Researcher: The target is a DUF2442 domain-containing protein from the Terrabacteria group: MERHQLFRVTKFKVVDDYTLRIRFDDGSEQTIDFLPVLYGPVFGPLRDKKLFAQVQLIAYAGCLEWPNGADFDPETLRNWPLYKDAIIANRQMFLEPVI

The starting antibody Fv is: VH: EVKLVESGGGLVKLGGSLKLSCAASGFTFSRRVMSWVRQTPEKRLELVAAINSDGSYTYYPDTVKGLFTISRDNAKNTLYLQMSRLKSEDTALYYCTRVEISLGTRQGMSYWGQGTSVTVSS VL: DIVLTQSTSSLSASLGDRVTITCRASQDINKYLSWYQQRPDGTVKLLIYYASRLESGVPSRFSGSGSGTDYSLTITNLEQEDIATYFCQQMDWNLRATFGGGTKLEIK

Where does it sit?

Modeller: VH CDR-H3 lies against target F43, F72 and I87, beside the acidic D71 and D73. The other VH loops reach P41 and E65, while VL meets N90 and the region around F94. Every structure and binding outcome here comes from computation, not measurement. Numbering is sequential along each chain; antibody residues carry VH or VL, and unprefixed residues are the target's.

Researcher: With the starting Fv as the baseline, what does VH L103V do in CDR-H3?

Modeller: It is predicted to impair binding. Leucine touches V37, F43, F72, I87 and R91, and its backbone hydrogen-bonds with D71 and D73. Valine keeps the hydrophobic partners but loses R91 and those bonds. Its shorter, beta-branched side chain may seat the loop differently.

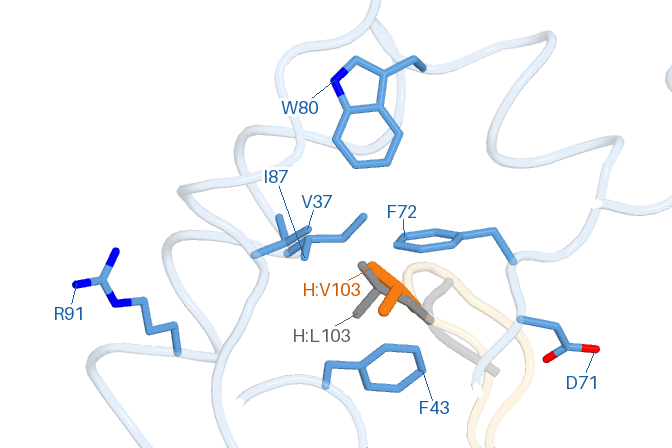
VH L103V near target V37, F43, F72 and I87, with the old side chain gray, the new one orange and target residues blue. Dashes in these pictures mark polar contacts in a single prediction; only those that persist from model to model count as bonds in the text.

Researcher: And VH L103V together with its neighbor, VH G104D?

Modeller: That is a large predicted loss, with no reliable placement of the Fv. The glycine only grazes D73, T76 and I87. Aspartate may be hard to accommodate beside an already disturbed VH 103, but this design doesn't test it alone.

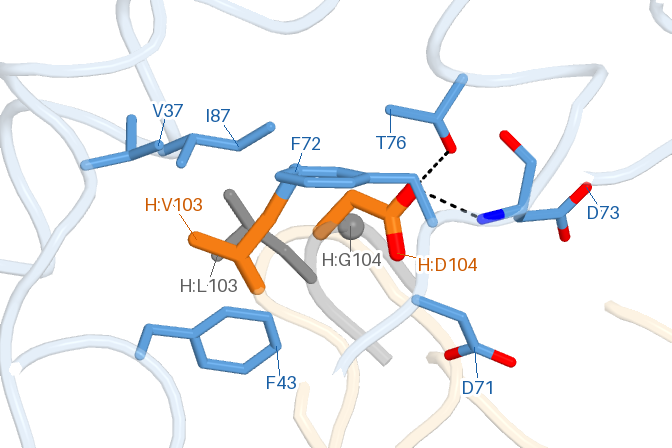
VH L103V and VH G104D near target F43, F72, D73 and T76.

Researcher: What about VH G104I by itself?

Modeller: Predicted binding is much weaker, and the pose is uncertain. A bulky, branched hydrophobe may fit poorly where glycine skims the polar D73 and T76.

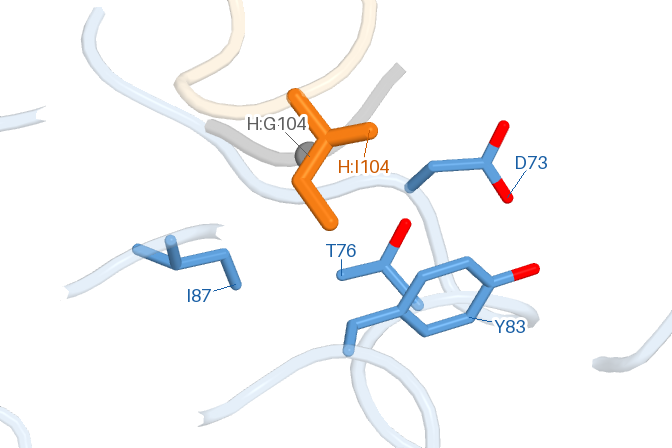
VH G104I with target D73, T76, Y83 and I87.

Researcher: How do VL D28G in CDR-L1 and VL Y49N in the framework fare?

Modeller: Together they are computed to be unfavorable. The original residues brush F94 and H4, respectively, and neither replacement keeps a steady contact. VH T105 also trades a backbone bond to D73 for contacts with T76 and Y83. These changes don't clearly explain the result.

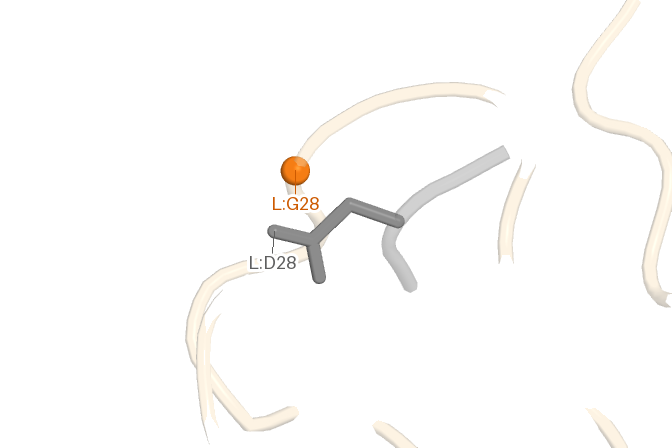
VL D28G, with no target residue near enough to draw.

Researcher: What happens with VH N52I in CDR-H2?

Modeller: It gives a predicted gain and becomes the baseline. Asparagine hydrogen-bonds to the backbone of P41, whereas isoleucine packs against that residue. Covering proline's nonpolar ring seems worth more than a hydrogen bond that water can also supply.

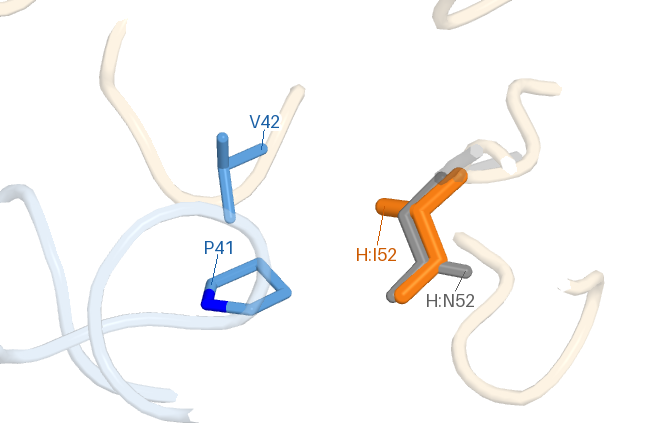
VH N52I beside target P41 and V42.

Researcher: Suppose we add VH L103I and, in CDR-L2, VL Y50R.

Modeller: That design is expected to be a weaker binder. Isoleucine keeps F43, F72 and I87 but loses V37 and the backbone bonds to D71 and D73. VL Y50 brushes Y83, while arginine finds no lasting partner. The echo of valine suggests beta-branching suits VH 103 poorly, though the VL mutation could contribute.

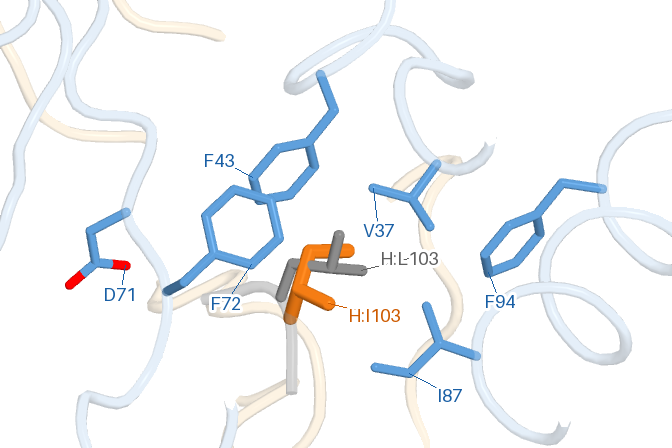
VH L103I among target V37, F43, F72 and I87.

Researcher: And VH T105H with VL N94Y, in the two CDR3 loops?

Modeller: The pair is predicted to improve binding, so both join the baseline. Threonine's hydrogen bond to D73 gives way to histidine bonding with T76 and packing against T76 and Y83. At VL 94, asparagine bonds to the backbone of M93 and F94; tyrosine instead lies against G40, P41, E96 and P97. Both rings offer broad packing surfaces, and either or both could be responsible.

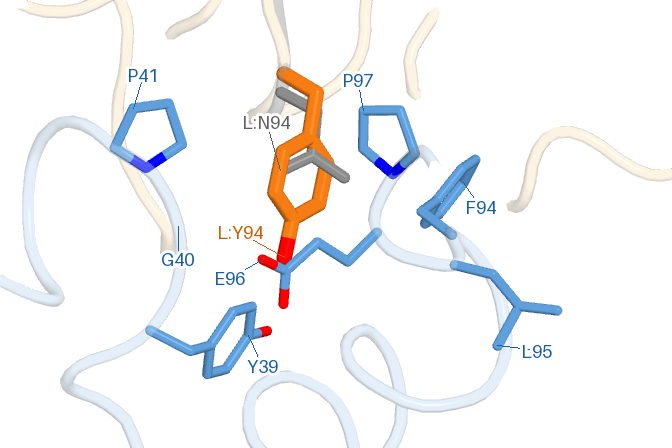
VL N94Y with target G40, P41, E96 and P97.

Researcher: What of VH I52Y with VH S53Q?

Modeller: They are computed to be strongly unfavorable, and no dependable pose emerges. In the baseline, isoleucine covers P41 and serine bonds to the N68 backbone. Both replacements are larger, so crowding is plausible.

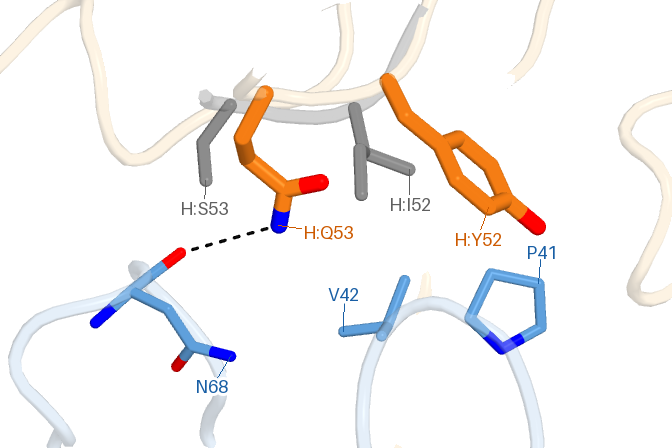
VH I52Y and VH S53Q near target P41, V42 and N68.

Researcher: How about VH R31Y in CDR-H1, with VH S53G?

Modeller: Expect a much weaker binder, whose position cannot be trusted. The arginine forms a salt bridge with E65 and bonds to the backbone of W66 and P67. Tyrosine lacks its charge, and glycine lacks the hydroxyl that reaches N68. Either omission could matter.

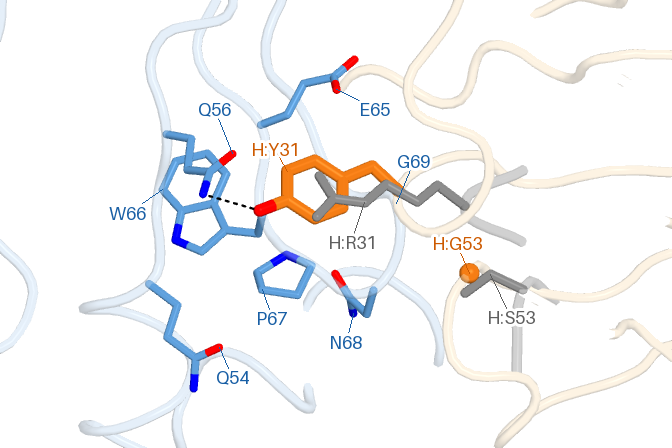
VH R31Y and VH S53G near target E65, W66, P67 and N68.

Researcher: What does VH I101V do in CDR-H3 when paired with VH G104D?

Modeller: Predicted binding is stronger, and this becomes the baseline. Valine packs on V42 just as isoleucine does. Where glycine makes only glancing contact, aspartate packs against F72 and T76 and hydrogen-bonds to T76 and the D73 backbone.

Researcher: Why does that differ from the earlier aspartate design?

Modeller: This one keeps VH L103, has valine at VH 101 and includes the mutations accepted since. Aspartate probably needs suitable surroundings to reach its partners, though its own share isn't isolated.

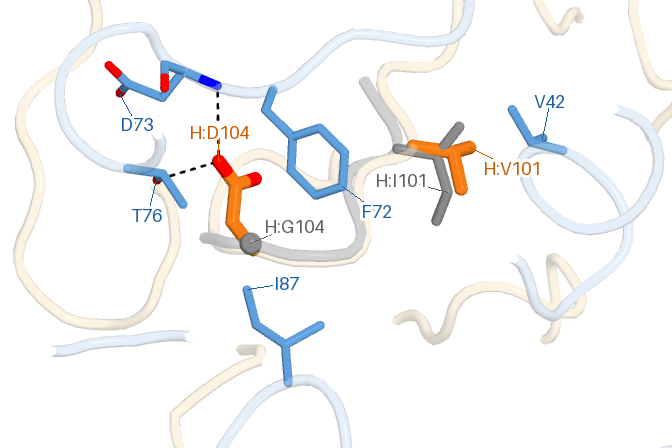
VH G104D and VH I101V with target V42, F72, D73 and T76.

Researcher: And VH V33A in CDR-H1, with VL Y94K?

Modeller: The predicted loss is large, with no convincing pose. VH V33 only grazes V42, whereas VL Y94 spans G40, P41 and L95 through P97. Flexible lysine may be a poor substitute for that ring, although alanine could also remove support within the antibody.

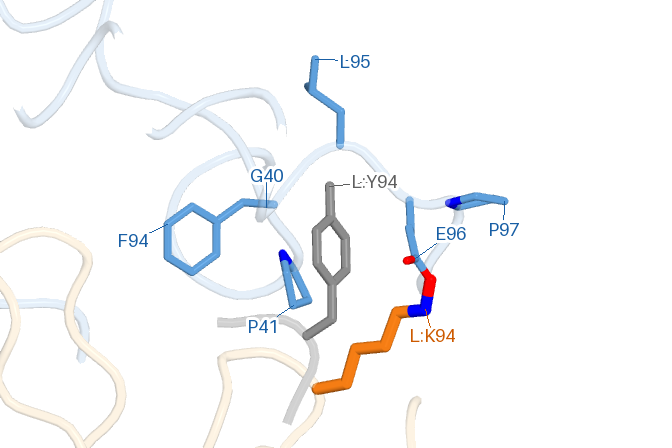
VL Y94K near target G40, P41, L95, E96 and P97.

Researcher: What if VH R31Y comes with VL D92V in CDR-L3?

Modeller: This is predicted to impair binding severely, leaving the pose unresolved. The mutations remove the arginine paired with E65 and an aspartate resting on F94. Both designs containing VH R31Y fare badly, which points toward the salt bridge, but each carries another mutation.

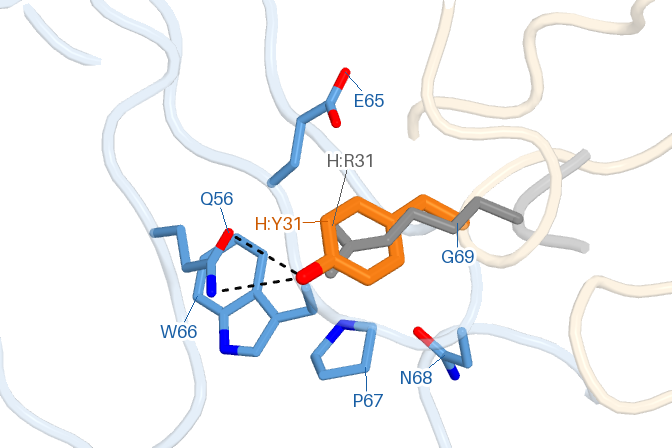
VH R31Y near target E65, W66 and P67.

Researcher: What about the reversal VH V101I, plus VL Y32T in CDR-L1?

Modeller: Predicted binding is weaker. Either residue at VH 101 touches V42. Threonine retains tyrosine's contact with F94 but loses its hydrogen bond to N90, presumably for lack of reach. VH S102 also loses its bond to the D71 backbone. The two mutations' effects can't be separated.

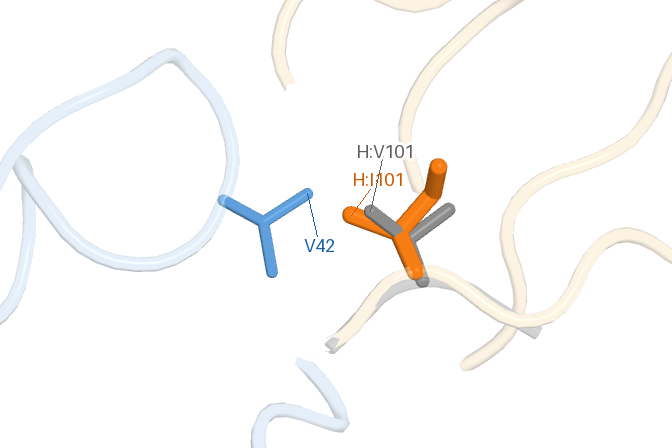
VH V101I beside target V42.

Researcher: How does VH S102F fare in CDR-H3?

Modeller: It is computed to be unfavorable. Phenylalanine packs on F43, A70 and D71 but gives up serine's hydrogen bond to the D71 backbone. Elsewhere, VH R31 loses its bond to W66. A small polar anchor apparently suits this spot better than extra hydrophobic surface.

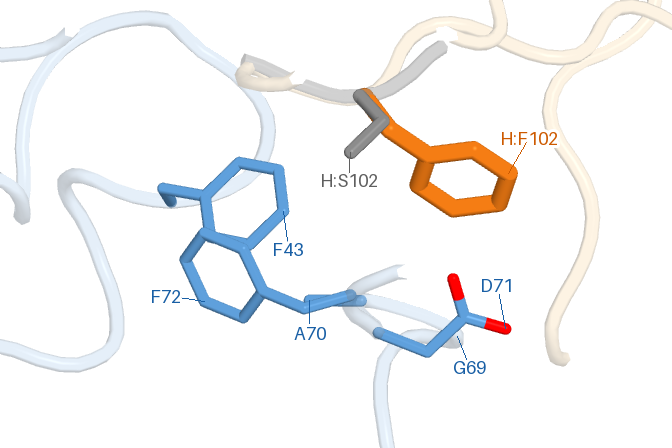
VH S102F with target F43, A70 and D71.

Researcher: And VH I52L with VL R53K in CDR-L2?

Modeller: That design is expected to be a far weaker binder, with no credible placement. VH I52 packs on P41, while VL R53 bonds to H4 and forms salt bridges with D73 and E75. Leucine changes the branching, and lysine keeps the charge without arginine's broad hydrogen-bonding group. Either seemingly conservative swap could spoil the fit.

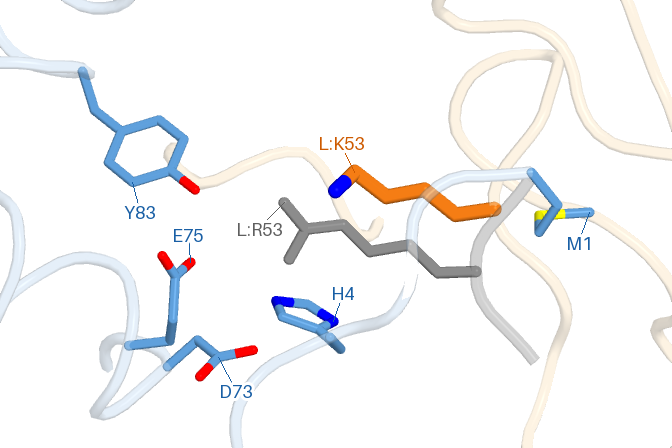
VL R53K near target H4, D73 and E75.

Researcher: Which design is best overall?

Modeller: The one carrying VH N52I, VH I101V, VH G104D, VH T105H and VL N94Y. Its predicted binding is much stronger than the starting Fv's, and its interface is modelled with confidence: VH: EVKLVESGGGLVKLGGSLKLSCAASGFTFSRRVMSWVRQTPEKRLELVAAIISDGSYTYYPDTVKGLFTISRDNAKNTLYLQMSRLKSEDTALYYCTRVEVSLDHRQGMSYWGQGTSVTVSS VL: DIVLTQSTSSLSASLGDRVTITCRASQDINKYLSWYQQRPDGTVKLLIYYASRLESGVPSRFSGSGSGTDYSLTITNLEQEDIATYFCQQMDWYLRATFGGGTKLEIK

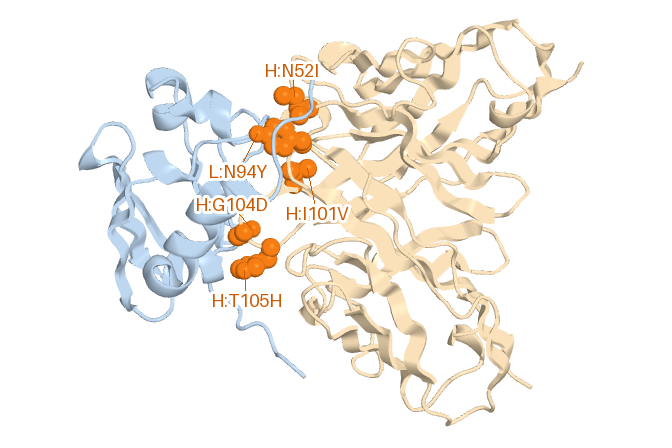
The whole final complex, with the target pale blue, the Fv pale orange and side chains that differ from the start as orange spheres.

Researcher: So what does this target want from a binder?

Modeller: The predictions favor a CDR-H3 that combines packing with well-placed hydrogen bonds: serine at VH 102 for the D71 backbone, leucine at VH 103 against Y39 and F43, and, in this setting, aspartate at VH 104 and histidine at VH 105 around T76. Near P41, they favor isoleucine at VH 52 and tyrosine at VL 94.

The best design also keeps arginines at VH 31, VH 32 and VL 53 facing acidic residues, VH S53 reaching N68, and VL Y32 reaching N90. Support for these, and for VH 104, VH 105 and VL 94, comes from contacts or paired mutations, so it is less direct.

The predictions argue against beta-branching at VH 103, bulky hydrophobes at VH 102 or VH 104, and assuming that a mutation behaves the same whatever its neighbors.